A binder for this site on a nucleotide pyrophosphohydrolase from an unclassified Clostridium had to complement two kinds of chemistry on one helical surface. The target offered aromatic side chains (Tyr12, Tyr17, Trp18 and Tyr21) alongside carboxylates (Asp28, Glu52, Glu56 and Asp60), which are costly to bury without polar partners. The starting design was a 92-residue minibinder, and each step edited the best design so far, called the incumbent. All structures and effects described here were computed, and none was confirmed by experiment.

Target sequence: MLGDAIDKLAEYGDETYWRHYVKSSASDLVHLLSKTKEEKKSGKILESADRENFVELLADLIISADALSVSCGLDDSVSKEIKIRLKNI

Starting binder sequence: MTLDEALESGKVAREIGEKVRNGEISKEEAVEEVREELSKYATEEQRESIAKVYEEFKKNPGEINKIAIKYMPEDVSLARKVVRDAVRIFGQ

This is the structural model for those sequences.
Amino acid sequence: MLGDAIDKLAEYGDETYWRHYVKSSASDLVHLLSKTKEEKKSGKILESADRENFVELLADLIISADALSVSCGLDDSVSKEIKIRLKNI
Amino acid sequence: MTLDEALESGKVAREIGEKVRNGEISKEEAVEEVREELSKYATEEQRESIAKVYEEFKKNPGEINKIAIKYMPEDVSLARKVVRDAVRIFGQ
């Protein structure tokens, strides 16, 4: 989905590796979301350090999810589903 | 390594990357500084893997993803950290 670079990246690991990577990445993002929820209530949304951490963890999750989809042979099906969901926005 | 330690280490790695972009240190110096910073939070076994990764990374800077997976196949959290640090040094 994110192009030929993801196909190359996916080949470096197997499905088990990318499953663990996605789990690890998602866990970190969940923690950051929980941490910043309290800061949002106080009006300190996305301070510089938290903003960069958000960018990095979101990118890490998106990349790893795409690599997993490739390793599972599901990348075309996932791309189709995304296009369907976004068609009526 | 806890998330808090990873976030703090990440702040240090980003600062090291800024020094590279500002010309204060070389990329080679930045790699050594980041390796040392990461090693502070590593177990003895992890330090061995980190050393192997950074030794090969110096020879093949464009292949950090492949190198991290090669030496850290069961330590995904560390592999992810190593890749992010490389981006912080060589990115932008």

## Step 1: Gly91Asn

The predicted interaction between the target and the Gly91Asn variant benefited, and the variant became the incumbent. Position 91 lay in a loop at the binder's C-terminus, where neither residue made lasting contact with the target. The contacts therefore did not explain the gain.

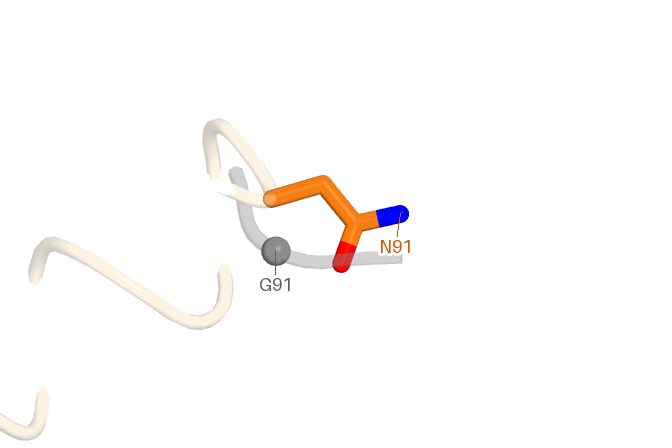
The Gly91Asn edit, with the old residue in gray and the new in orange; target residues, blue in the close-ups, are here too distant to be drawn. In every panel, a dashed line is a polar contact in that particular model; the text goes by what most predictions agree on, which may be fewer bonds.

## Step 2: Val76Leu

The modelled interaction of the Val76Leu variant lost a great deal of strength against the incumbent. Val76, on the binder's fifth helix, had nestled among the target's Tyr17, His20 and Tyr21, whereas the variant could not be placed reliably on the target. Leucine is also hydrophobic but reaches farther, which suggested that these rings left room only for a compact side chain. Valine was retained.

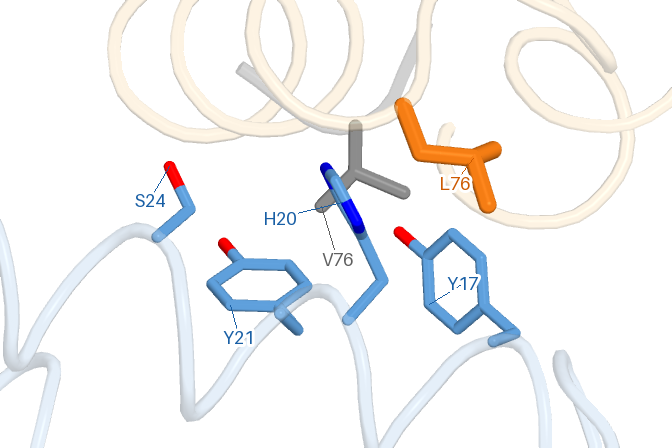
Val76Leu beside target residues Tyr17, His20, Tyr21 and Ser24.

## Step 3: Leu7Ala

In the Leu7Ala variant, the binder's predicted hold on the target was weaker, and the edit was dropped. Leu7, on the first helix, had rested against the target's Asn53, which alanine only grazed. Elsewhere, the binder's Ile69 lost contact with target Trp18, Arg84 its salt bridge to target Asp60, and Arg88 its packing against target Glu56. Leucine's bulk may thus have helped to seat the wider interface.

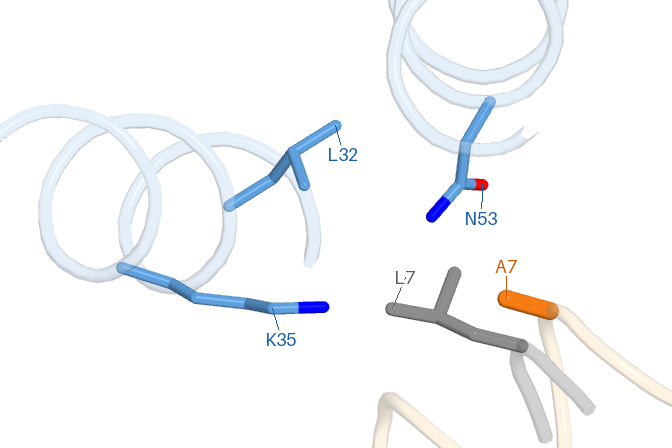
Leu7Ala with target residues Leu32, Lys35 and Asn53.

## Step 4: Lys66Val

Carrying Lys66Val, the binder formed a computed interaction far weaker than that of the incumbent, so lysine stayed. Both residues lay against the target's Tyr12 from the fourth helix, and the contacts alone did not account for the loss. Lysine can lay a flexible chain and a positive charge over an aromatic ring, and short, branched valine may have been a poor substitute.

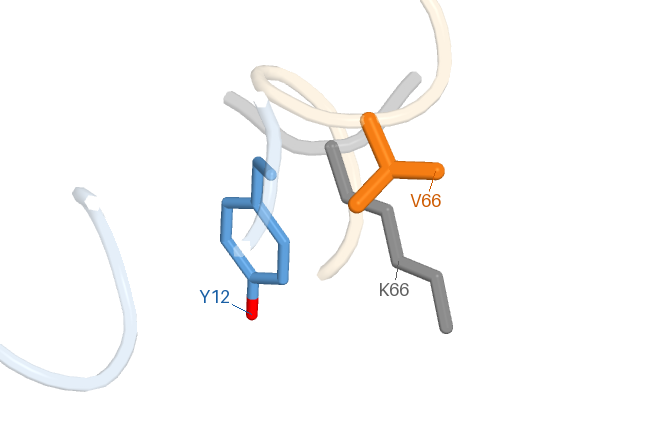
Lys66Val next to the target's Tyr12.

## Step 5: Arg14Asp

Arg14Asp was predicted to be highly unfavorable for binding and was discarded. From the first helix, Arg14 had packed against the target's Glu52, formed salt bridges with Glu52 and Glu56, and hydrogen-bonded to Asn53. The variant had no dependable binding geometry, probably because a short, negative side chain both forfeited these partners and faced carboxylates of like charge.

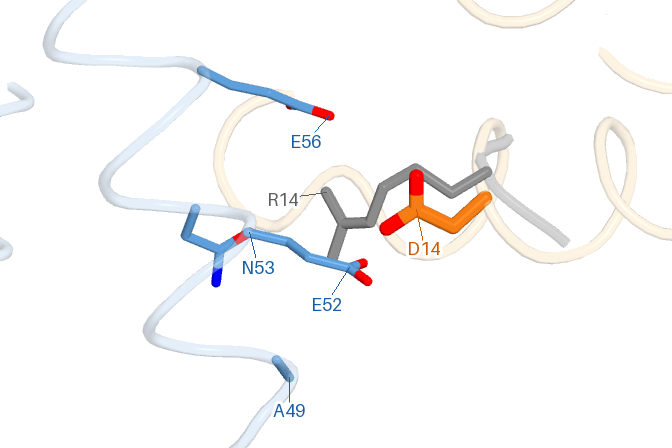
Arg14Asp, laid onto the earlier design's pose, with target residues Ala49, Glu52, Asn53 and Glu56.

## Step 6: Leu7Gln

Relative to the incumbent, Leu7Gln weakened the modelled association with the target and was not kept. Glutamine merely brushed the target's Leu32, Lys35 and Asn53, in place of leucine's firmer contact with Asn53, and the binder's Arg88 again ceased to pack against target Glu56. Together with the alanine result, this implied that position 7 needed nonpolar bulk, which length alone could not replace.

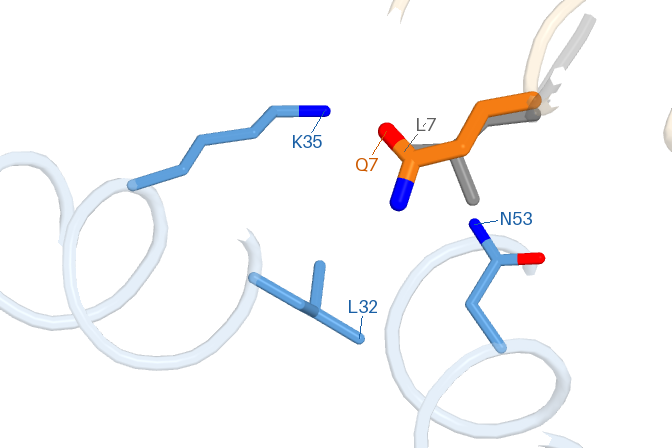
Leu7Gln with target residues Leu32, Lys35 and Asn53.

## Step 7: Asp4Asn/Arg80Leu/Arg84Lys

The predicted interaction between the target and the Asp4Asn/Arg80Leu/Arg84Lys variant suffered severely, and the incumbent stood. Asp4, on the first helix, had paired with the target's Lys35, and Arg84, on the fifth, with its Asp60. Arg80, also on the fifth, had lain along the target's Tyr21, Ser24 and Ser25, hydrogen-bonded to Ser24, and formed salt bridges with Asp28 and Asp60. The variant could not be positioned with confidence. Leucine could supply none of Arg80's polar bonds, but the loss could not be assigned to any single edit.

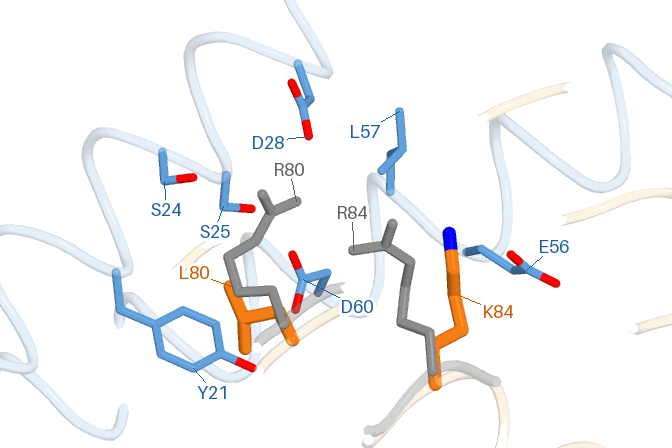
Arg80Leu and Arg84Lys, laid onto the earlier design's pose, with target residues including Tyr21, Ser24, Asp28, Glu56 and Asp60.

## Step 8: Lys81Tyr

The computed interaction of the Lys81Tyr variant gained greatly in strength, making it the new incumbent. Lys81, on the fifth helix, had no persistent partner, whereas tyrosine hydrogen-bonded to the target's Asp28. Its rigid ring plausibly presented a donor to the carboxylate more steadily than flexible lysine could.

The binder's Ser77 also gained a hydrogen bond to target Ser24, and Arg84 exchanged its salt bridge with target Asp60 for packing against target Glu56. The packing of binder Ile69 against Trp18 and of binder Arg88 against Glu56 lapsed, losses that the gains apparently outweighed.

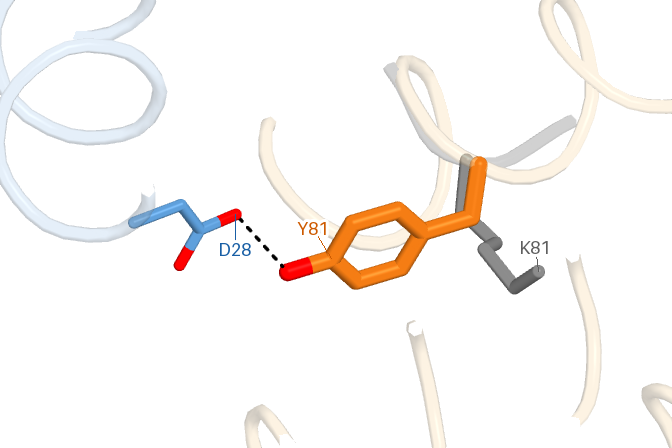
Lys81Tyr beside the target's Asp28.

## Step 9: Arg80Val

In the Arg80Val variant, the binder's expected hold on the target was much weaker, and arginine was retained. No trustworthy arrangement of the complex emerged. Valine could neither bridge the target's Asp28 and Asp60 nor hydrogen-bond to its Ser24. This edit isolated position 80 and, consistent with the earlier leucine variant, suggested that a hydrocarbon could not replace arginine's long, charged side chain.

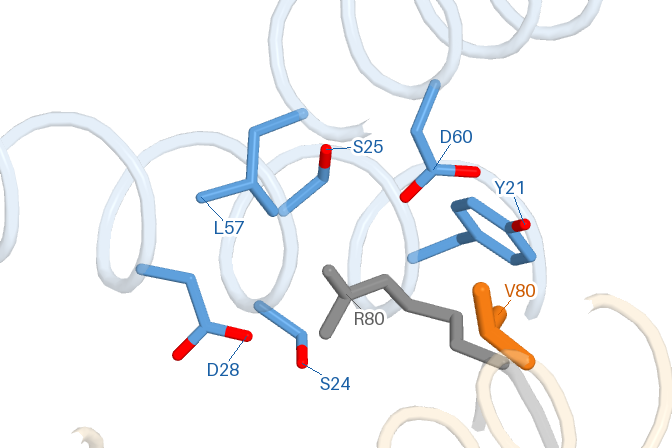
Arg80Val, laid onto the earlier design's pose, with target residues including Tyr21, Ser24, Ser25, Asp28 and Asp60.

## Step 10: Lys66Glu

Carrying Lys66Glu, the binder formed a predicted interaction weaker than that of the incumbent, and the edit was set aside. Glutamate still touched the target's Tyr12, although the binder's Arg84 lost its contact with target Glu56. Both replacements of Lys66 had thus preserved the ring contact yet fared worse, hinting that lysine's reach or positive charge mattered.

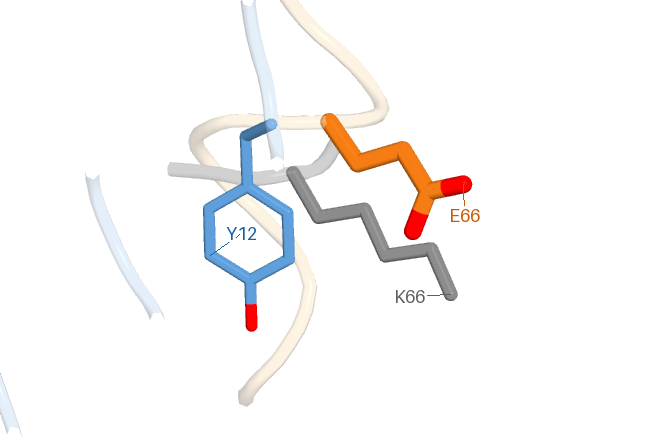
Lys66Glu next to the target's Tyr12.

## Step 11: Leu7Met/Arg14Gly/Ile69Leu

Leu7Met/Arg14Gly/Ile69Leu was computed to be very unfavorable for binding, and none of the edits was carried forward. Methionine preserved the contact with the target's Asn53, but glycine gave up all of Arg14's interactions with target Glu52, Asn53 and Glu56. On the fourth helix, Leu69 kept isoleucine's contact with target Tyr17 but lost Tyr12. A new salt bridge from the binder's Arg84 to target Glu56 did not compensate. Removing Arg14 was a likely contributor, although its share was not isolated.

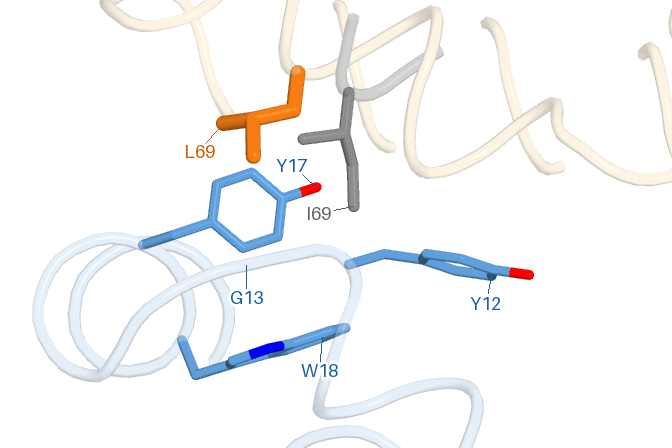
Ile69Leu with target residues Tyr12, Gly13, Tyr17 and Trp18.

## Step 12: Tyr81Trp

Relative to the incumbent, Tyr81Trp sharply weakened the predicted association, so tyrosine remained. Tryptophan leaned against the target's Asp28 and Leu57 without reproducing the hydrogen bond to Asp28, and the binder's Arg14 lost its hydrogen bond to target Asn53. The advantage of tyrosine over both lysine and tryptophan therefore seemed to lie in a well-placed hydroxyl rather than in aromatic bulk.

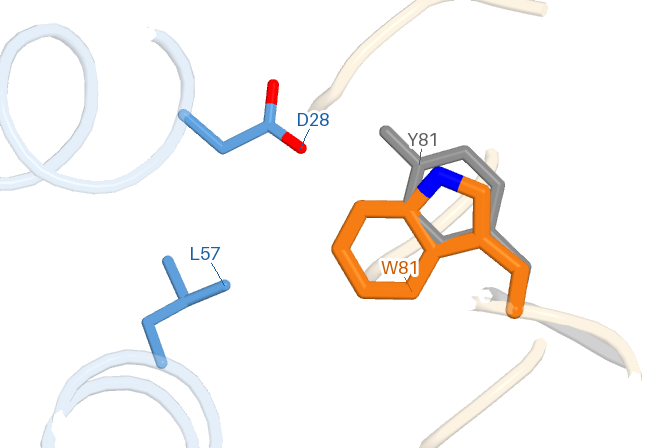
Tyr81Trp with target residues Asp28 and Leu57.

## Step 13: Glu33Leu/Asn65Tyr/Glu74Asn

The modelled interaction between the target and the Glu33Leu/Asn65Tyr/Glu74Asn variant benefited, and all three edits passed into the incumbent. Binder positions 33, on the second helix, and 74, in a loop, engaged the target neither before nor after. On the fourth helix, Tyr65 met the same target residues as asparagine had, Leu9 and Tyr12, and the binder's Ile69 regained contact with target Trp18. A broad ring may have covered this nonpolar patch better, but removing two negative charges could also have helped against an acidic site.

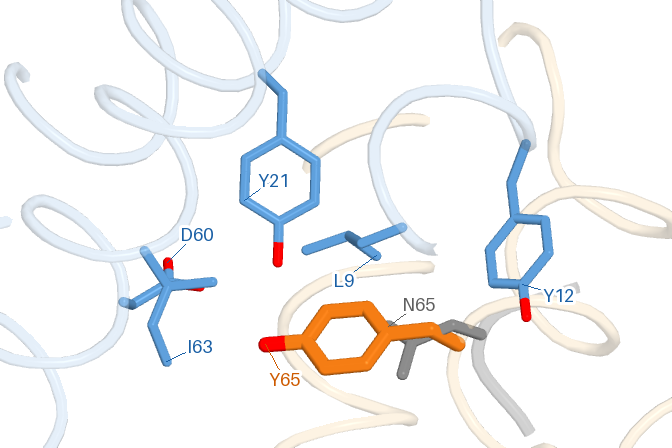
Asn65Tyr with target residues Leu9, Tyr12, Tyr21, Asp60 and Ile63.

## Step 14: Ser39Ala/Tyr65Leu/Ile69Val

The predicted interaction of the Ser39Ala/Tyr65Leu/Ile69Val variant lost much strength against the incumbent, which was kept. Position 39, on the binder's second helix, stayed clear of the target. Leu65 still reached the target's Leu9 and Tyr12, while Val69 touched its Tyr12 and Tyr17 but no longer Trp18. Shrinking two neighboring side chains may have loosened the fit against the aromatic patch, though the individual effects were unresolved.

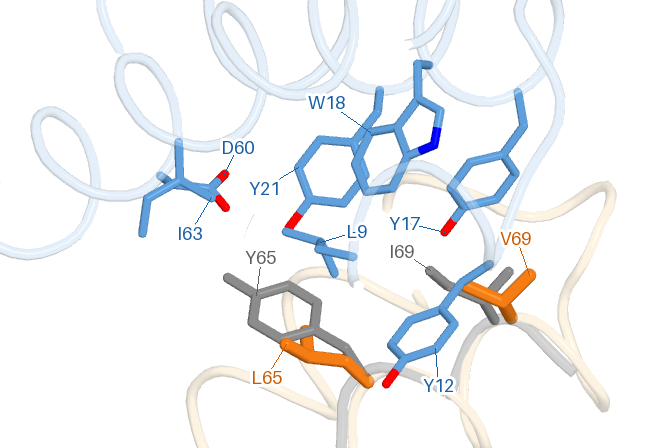
Tyr65Leu and Ile69Val with target residues including Leu9, Tyr12, Tyr17 and Trp18.

## Step 15: Ile69Thr

In the Ile69Thr variant, the binder's computed hold on the target was weaker, and isoleucine was retained. Threonine maintained contact with the target's Tyr12 and Tyr17 and added a hydrogen bond to Tyr17, but fell short of Trp18. The polar bond apparently did not repay the lost hydrophobic surface. This agreed with the leucine and valine variants, each of which had also touched fewer rings than its incumbent.

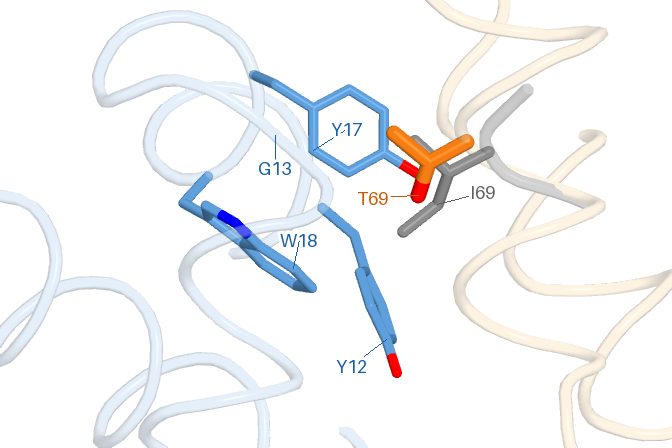
Ile69Thr with target residues Tyr12, Gly13, Tyr17 and Trp18.

## Step 16: Arg14Thr/Ser77Thr/Arg84Ile

Carrying Arg14Thr/Ser77Thr/Arg84Ile, the binder formed a predicted interaction much weaker than that of the incumbent, and the edits were rejected. Thr14 hydrogen-bonded to the target's Glu52 but lost arginine's salt bridge to Glu56 and its bond to Asn53. On the fifth helix, Thr77 preserved the hydrogen bond to target Ser24, and Ile84 still lay against target Glu56. Removing two positive charges opposite the glutamates was a plausible cause, although no edit could be blamed alone.

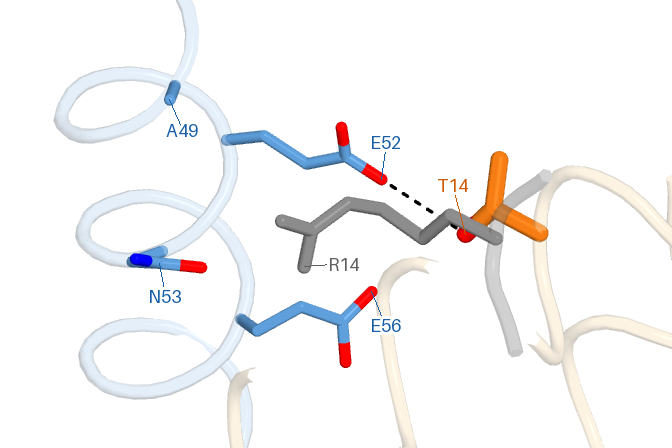
Arg14Thr with target residues Ala49, Glu52, Asn53 and Glu56.

## The final design and the demands of the site

The best design overall emerged at step 13. It carried Glu33Leu/Asn65Tyr/Glu74Asn/Lys81Tyr/Gly91Asn, had a confidently modelled interface, and was predicted to bind far better than the starting design.

Final binder sequence: MTLDEALESGKVAREIGEKVRNGEISKEEAVELVREELSKYATEEQRESIAKVYEEFKKNPGEIYKIAIKYMPNDVSLARYVVRDAVRIFNQ

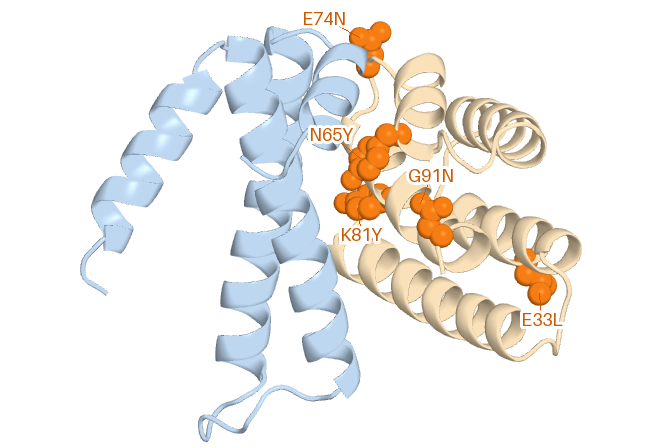
The whole final complex, with the target in pale blue, the binder in pale orange, and side chains that differ from the start as orange spheres.

Against the target's carboxylates, the predictions favored long, positive side chains: Arg14 facing Glu52 and Glu56, and Arg80 bridging Asp28 and Asp60. They also favored the hydroxyl of Tyr81 as a further partner for target Asp28. Binder Leu3, Asp4, Ser77, Arg84 and Arg88 made supporting contacts that were not tested individually.

Against the target's aromatic residues, the predictions favored closely fitted shapes: a compact valine at binder position 76, isoleucine at 69, the long cationic lysine at 66 and, less certainly, tyrosine at 65. Position 7 was best served by leucine's nonpolar bulk against target Asn53. The changes they argued against were replacing Arg14 or Arg80 with short, uncharged or acidic residues, enlarging Val76 or Tyr81, exchanging Lys66 for a branched or acidic residue, and making Leu7 or Ile69 smaller or more polar.